# Mutating a minibinder against a plasmid stabilization protein

Target, a plasmid stabilization protein from Gammaproteobacteria: MSKAFKVIATPTFKITLQKLCAFLNSKYGAEVATAARDLIKLKVAALSRNPYSGPVSERLSVLGFNDYRQLLIDQHSLVYYRVDNEENRVVLVVVMDSRQSVAQLLYETTIKLD

Starting minibinder: QLAGLSPEQQNLYNFMSILHAEYDEVIREAREEEEDEEEDGKKKGAVTTVDDLFELLDRELKQ

Structure prediction before any mutation:
Amino acid sequence: MSKAFKVIATPTFKITLQKLCAFLNSKYGAEVATAARDLIKLKVAALSRNPYSGPVSERLSVLGFNDYRQLLIDQHSLVYYRVDNEENRVVLVVVMDSRQSVAQLLYETTIKLD
Amino acid sequence: QLAGLSPEQQNLYNFMSILHAEYDEVIREAREEEEDEEEDGKKKGAVTTVDDLFELLDRELKQ
């Protein structure tokens, strides 16, 4: 049997996921937010058996952050993650949505407004 | 130097710098948990499995 990678999340991934769900719920209603959450769950869980399915992010690489892979969720959202191959782990780092400002997301995650 | 980056690239760089440092901490915690299995592997750290994360999120949204 192929070896499954353990999928874990950073605190910032948790925070950004919660904020994304709240944003979608506020803007588009609970059905949209739940659908996005369920799709994110499905796609990140699949990384357990396909950890390299997301391509390495060129945008992050040019900034000096190598080995960050991107997993496209839908037309708006993506997940940045890394693979710890020595320990067979996938580490979810952040979820972002093109409808969110990066500057605003940085501000909200460092101030920790819940 | 970072002086050649656009404002948008600088914002992303600053964000990723924080996330990168957090990743290093998460990896250290995860490796310590494996080495501490014999003592008591239940440690309140930054590491969350995806199953636990979405179970918690479900709980919060349903309430």
């Amino acid at each position: 049997m192929s070896k499954a990678f353990k999928v874990i999340a950073t605190p910032t991934f948790k925070i950004t996921l919660q904020k994304l769900c709240a944003f979608l719920n506020s803007k588009y209603g609970a059905e949209v937010a739940t659908a996005a959450r369920d799709l994110i769950k499905l796609k990140v869980a699949a990384l357990s058996r396909n950890p390299y399915s997301g391509p390495v992010s060129e945008r992050l690489s040019v900034l000096g952050f190598n080995d960050y892979r991107q997993l496209l969720i839908d037309q708006h959202s993506l997940v940045y993650y890394r693979v710890d191959n020595e320990e067979n782990r996938v580490v979810l780092v952040v979820v972002m949505d093109s409808r969110q400002s990066v500057a605003q997301l940085l501000y909200e995650t460092t101030i920790k407004l819940d | 130097q970072l002086a050649g980056l656009s404002p948008e690239q600088q914002n992303l760089y600053n964000f990723m710098s924080i996330l990168h440092a957090e990743y290093d901490e998460v990896i250290r915690e995860a490796r310590e948990e494996e080495e501490d299995e014999e003592e008591d592997g239940k440690k309140k750290g930054a590491v969350t499995t995806v199953d636990d994360l979405f179970e918690l999120l479900d709980r919060e949204l349903k309430q």

The binder's first helix lies across target strands and helices, near Thr12, Phe65, Val94 and Leu106, and reaches an acidic patch around Asp84. A connecting loop follows the target's Val7–Ala9 strand, and the second helix rests against the target's Leu17 and Arg37. All structures and binding outcomes here are computed predictions, with no affinity measurements behind them.

## 1. V47A, L56M

Predicted affinity is about the same. Binder Ala47 still touches the target's Ile8, and Met56 reaches target Lys14 and Gln18 without evident benefit. The starting design remains the running best.

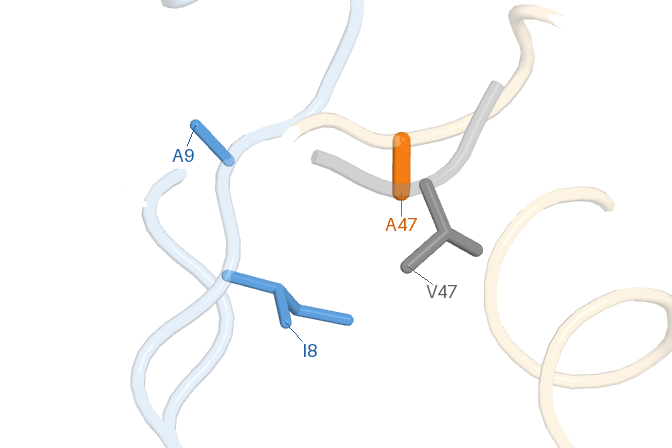
V47A beside target Ile8 and Ala9, with the old side chain gray, the new one orange and target residues blue. These views use one predicted model apiece and draw its polar contacts as dashes; the text counts only contacts that most of the models share.

## 2. N11S, I18Y, T48I

The modelled interaction is essentially unchanged, and the mutations are dropped. Binder Ile48 shifts its packing from the target's Lys14 to Ala9 while keeping the backbone hydrogen bond to Ala9. Ser11 stays against target Ala103, and Tyr18 leans on target Thr110.

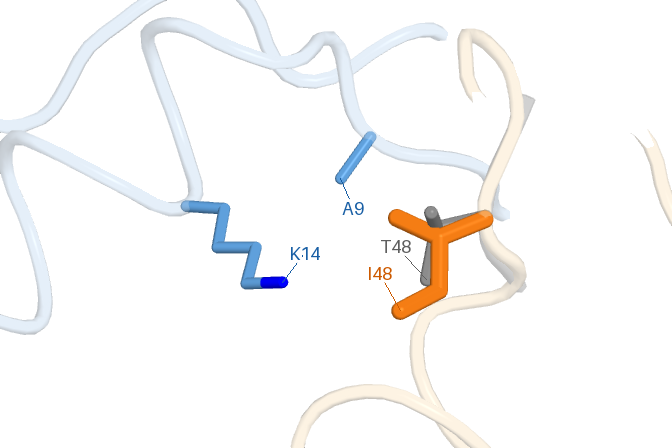
T48I with target Ala9 and Lys14.

## 3. Y13D, I18F, E22K

This candidate is predicted to bind about as well as the running best, which stays. Binder Lys22 gives up the glutamate's hydrogen bonds to target Thr10 and Thr12, and Asp13 loses target Phe65. Phe18, however, settles against the target's Leu106, Thr109, Thr110 and Leu113, so gains and losses may cancel.

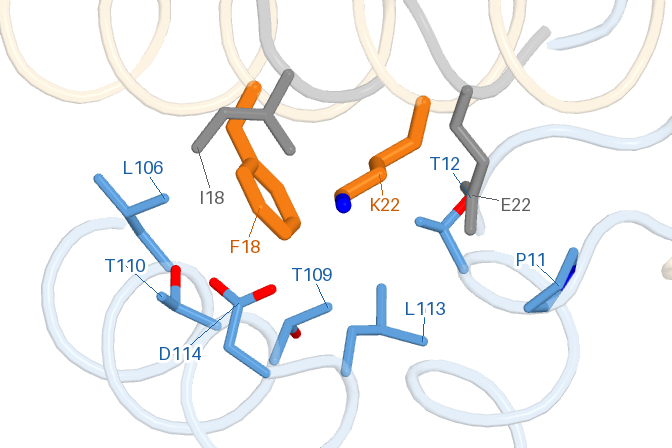
E22K and I18F near target Thr12, Leu106, Thr109, Thr110 and Leu113.

## 4. H20R, E22D, D58L

Predicted affinity is lower, so none is kept. Binder Arg20 loses the histidine's packing on target Phe65 and hydrogen bond to Tyr68. The shorter Asp22 holds target Thr12 but not Thr10, and uncharged Leu58 cannot form the salt bridge to target Arg37. Any of these losses could contribute.

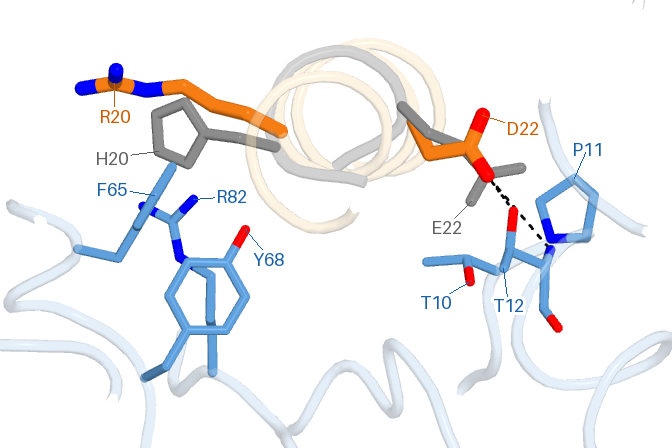
E22D and H20R with target Thr10, Thr12, Phe65 and Tyr68.

## 5. S17R, E34V, L53A

Predicted binding holds level, and the running best stands. Binder Ala53 no longer reaches the target's Phe13 or Leu17, and Arg17 only grazes target Phe65. Val34 removes both a salt bridge to target Arg89 and a likely repulsion from Glu87, perhaps an even trade.

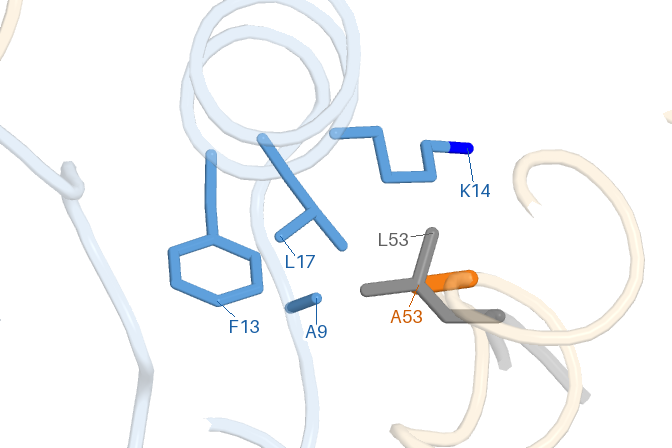
L53A facing target Phe13, Lys14 and Leu17.

## 6. Y13Q, V47L

The pair makes little predicted difference and is set aside. Binder Gln13 exchanges aromatic packing on target Phe65 for a hydrogen bond to the backbone of target Leu63. Leu47 touches target Ile8 as valine does.

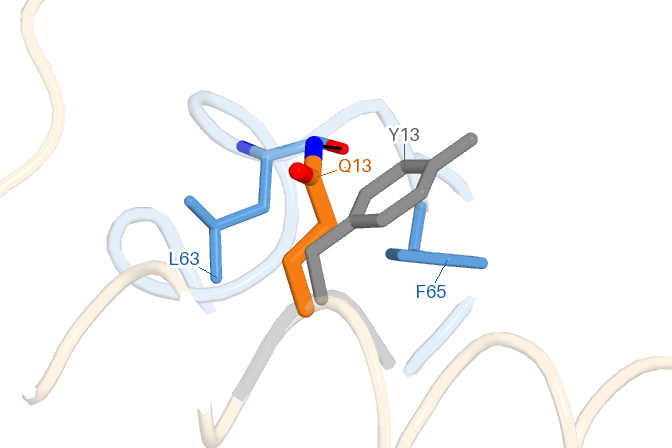
Y13Q beside target Leu63 and Phe65.

## 7. K42M, T48I, L61M

This candidate is predicted to bind more tightly and becomes the running best. Binder Leu61 touches only target Arg37, whereas the longer, flexible methionine also reaches Cys21 and Ala33. Ile48 packs on target Ala9, as in candidate 2, and Met42 makes no lasting contact. Wider nonpolar packing at 61 is a plausible cause, though it is not tested alone.

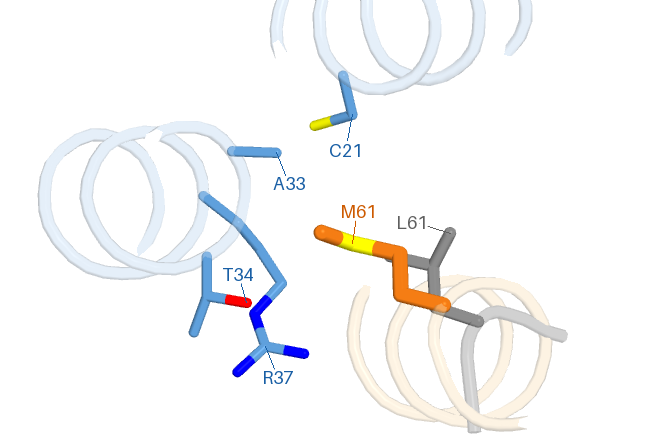
L61M among target Cys21, Ala33, Thr34 and Arg37.

## 8. E22D, R31K

The modelled interaction gets weaker, and both mutations are discarded. Binder Asp22 now has no stable hold on the target's Thr10–Thr12 segment. Lys31 pairs with target Glu87 in place of Asp84 and Glu86. Arginine's broad charged group may be better suited to spanning that acidic pair.

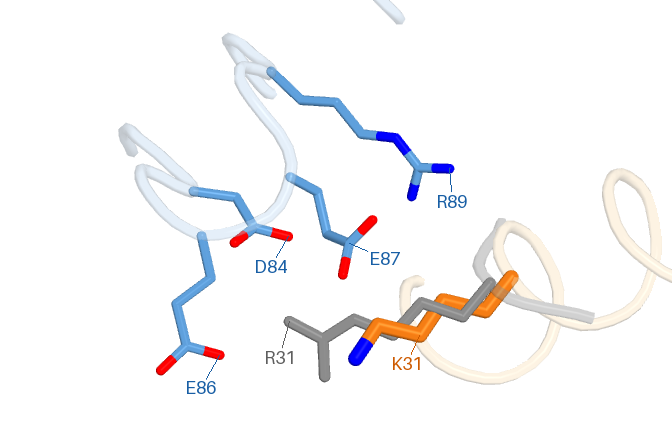
R31K with target Asp84, Glu86, Glu87 and Arg89.

## 9. Q9S, T49E, L53D

These mutations are expected to hurt and are not retained. Binder Asp53 gains a salt bridge to target Lys14 but loses Phe13 and Leu17, and the backbone bond from binder Ile48 to target Ala9 disappears. Ser9 and Glu49 only brush the target. Since alanine at 53 is tolerated in candidate 5, charge beside a hydrophobic patch may matter more than lost bulk.

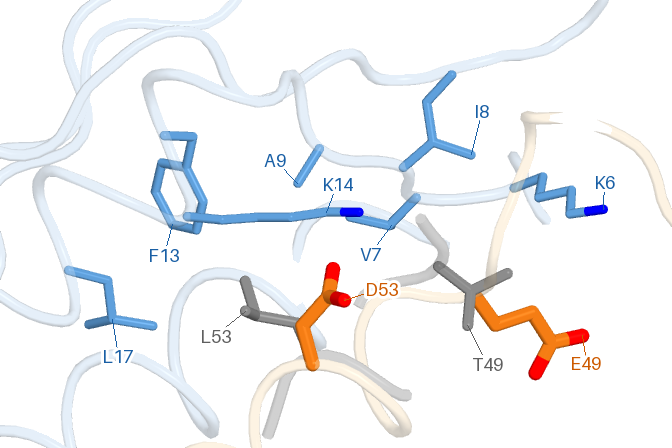
L53D and T49E near target Val7, Ala9, Phe13, Lys14 and Leu17.

## 10. A46R, V47A

Predicted affinity is higher, making this the running best. Binder Arg46 touches target Pro11 and Ala47 touches target Ile8, just as their predecessors do, so the contacts do not explain the gain. V47A also appears in the neutral candidate 1, which hints at Arg46 without isolating it.

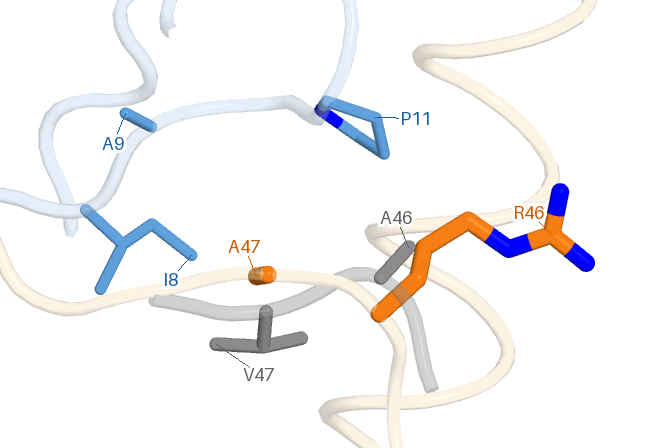
A46R and V47A along target Ile8, Ala9 and Pro11.

## 11. S17R, I27V

The modelled interaction hardly moves, and neither mutation is carried forward. The smaller binder Val27 draws back from target Asp84, while Arg17 again skims target Phe65. Both positions appear peripheral.

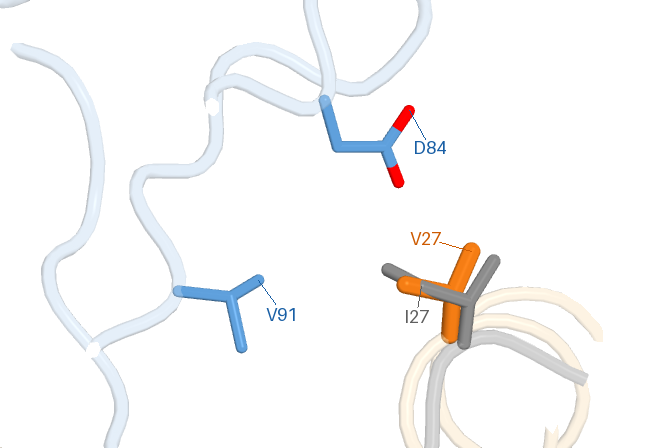
I27V near target Asp84 and Val91.

## 12. A3E, D51E

Predicted affinity is similar, leaving the running best in place. Neither binder position has a persistent target contact before or after, which probably explains the indifference.

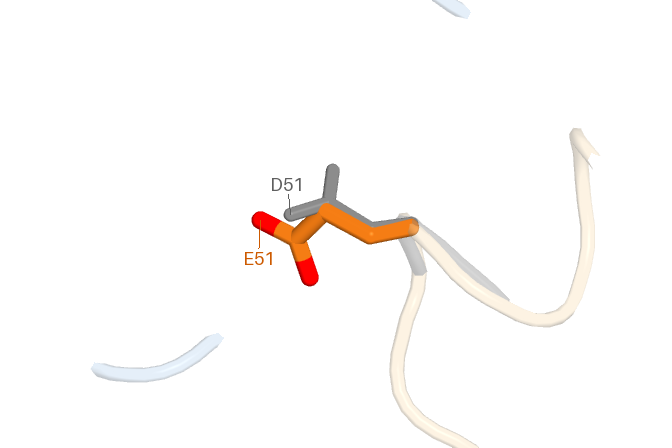
D51E, with no target residue close enough to draw.

## 13. F15Y, Y23K, R31H

The candidate is predicted to bind worse and is dropped. Binder Tyr15 brings a hydroxyl into a largely hydrophobic pocket and loses target Thr12 and Thr109. Lys23 places positive charge beside target Arg82, where tyrosine packs without repulsion. His31 replaces the salt bridges to target Asp84 and Glu86 with a hydrogen bond to Glu87. All three are plausible liabilities.

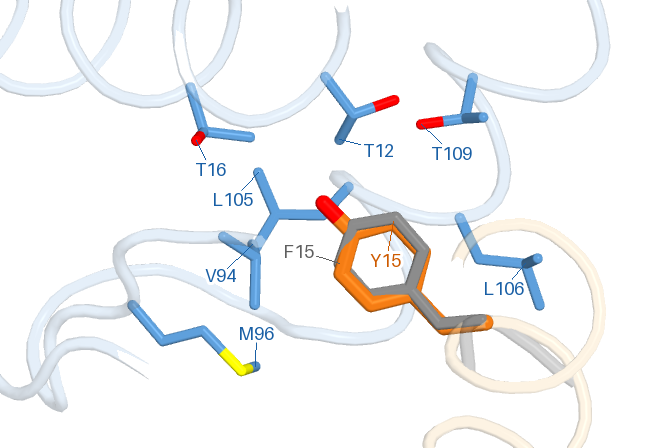
F15Y among target Thr12, Val94, Met96, Leu105, Leu106 and Thr109.

## 14. F15M, I48V, F54L

This candidate is predicted to bind far more weakly, so the running best stays. Binder Met15 loses the target's Thr12, Val94 and Thr109. Leu54 keeps only target Lys41, where phenylalanine also covers Leu17, Arg37, Ile40 and Val44. Val48 retains its backbone bond to target Ala9 but not the packing. Hydrophobicity alone seems unable to replace the broad rings, although the individual effects cannot be separated.

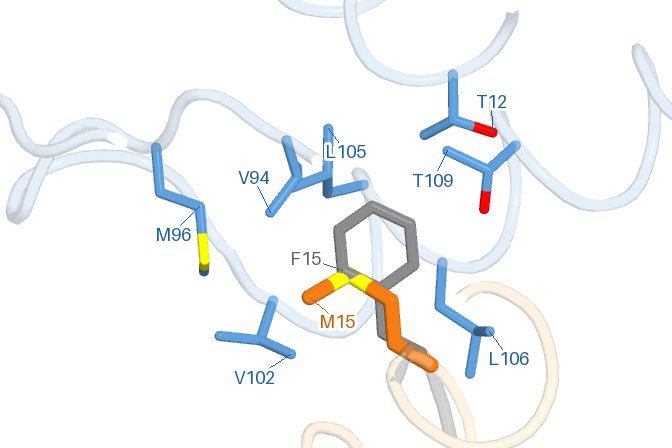
F15M with target Thr12, Val94, Met96, Leu105, Leu106 and Thr109.

## 15. N11A, L53A, L57V

The modelled interaction weakens, and the set is rejected. Binder Ala53 touches only target Phe13, Val57 keeps the leucine's partners, and Ala11 adds target Val102. The backbone bond between binder Val50 and target Val7 is lost. Shrinking both 53 and 57 may unsettle the helix and adjoining loop in a way that L53A in candidate 5 does not.

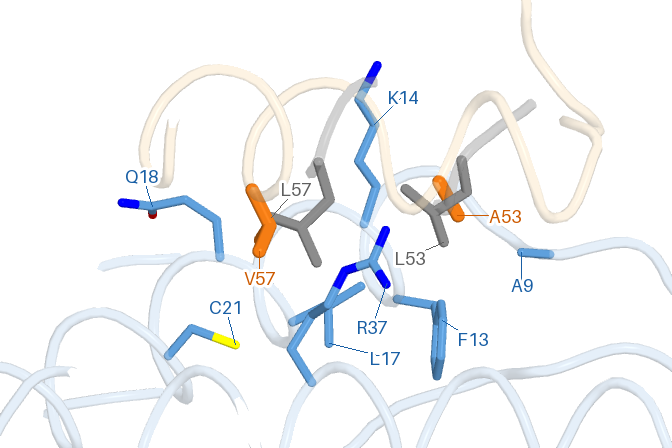
L57V and L53A against target Phe13, Leu17, Gln18, Cys21 and Arg37.

## 16. N11H, R31E

Predicted affinity is lower, and neither mutation is kept. Binder His11 still touches target Ala103, but Glu31 loses the salt bridges to target Asp84 and Glu86, probably because like charges repel. Binder Glu34 also parts from target Arg89.

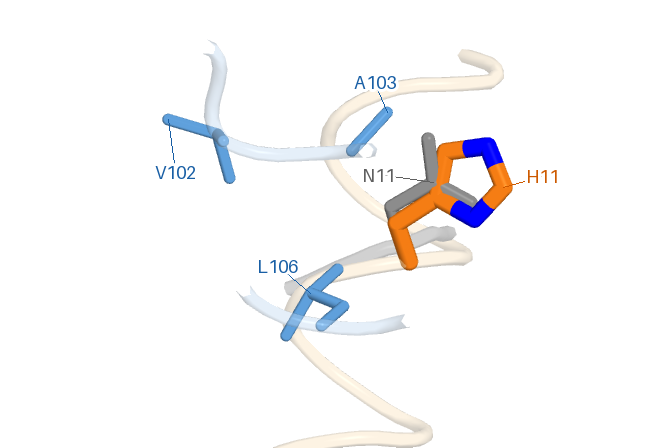
N11H near target Val102, Ala103 and Leu106.

## The final design and what the target wants

The overall best is candidate 10, carrying K42M, A46R, V47A, T48I and L61M. It is predicted to bind far better than the starting design.

Final sequence: QLAGLSPEQQNLYNFMSILHAEYDEVIREAREEEEDEEEDGMKKGRAITVDDLFELLDREMKQ

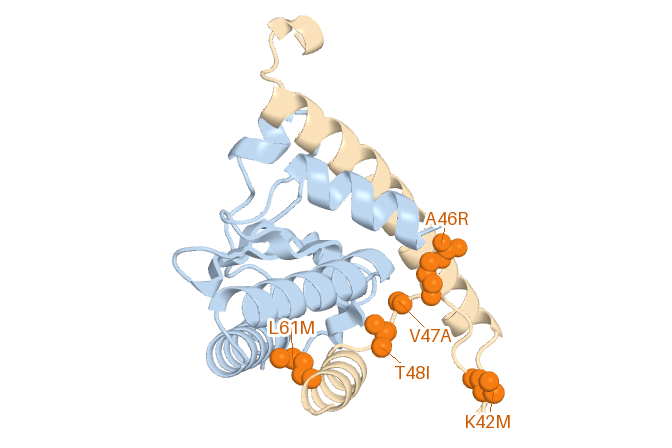
The final complex, with the target pale blue, the binder pale orange and side chains that differ from the start as orange spheres.

The predictions favor phenylalanine at binder position 15, against the target's Val94, Met96, Leu105 and Leu106, and at 54, between target Leu17 and Ile40. Along the second helix they favor nonpolar side chains: leucines at 53 and 57, and methionine at 61 reaching target Cys21 and Ala33. The binder loop, with Arg46, Ala47 and Ile48, is best kept in place for backbone hydrogen bonds from positions 48 and 50 to target Ala9 and Val7.

The favored polar pairings are binder Arg31 with target Asp84 and Glu86, His20 with target Tyr68, and Asp58 with target Arg37. Binder Glu22 suits target Thr10 and Thr12, though lysine is tolerated in a candidate that also has Phe18.

The predictions argue against replacing either phenylalanine or Arg31, shortening 22 to aspartate, shrinking 53 and 57 together, and placing negative charge at 53 or positive charge beside target Arg82. Each of these preferences is inferred from mutations tested in combination.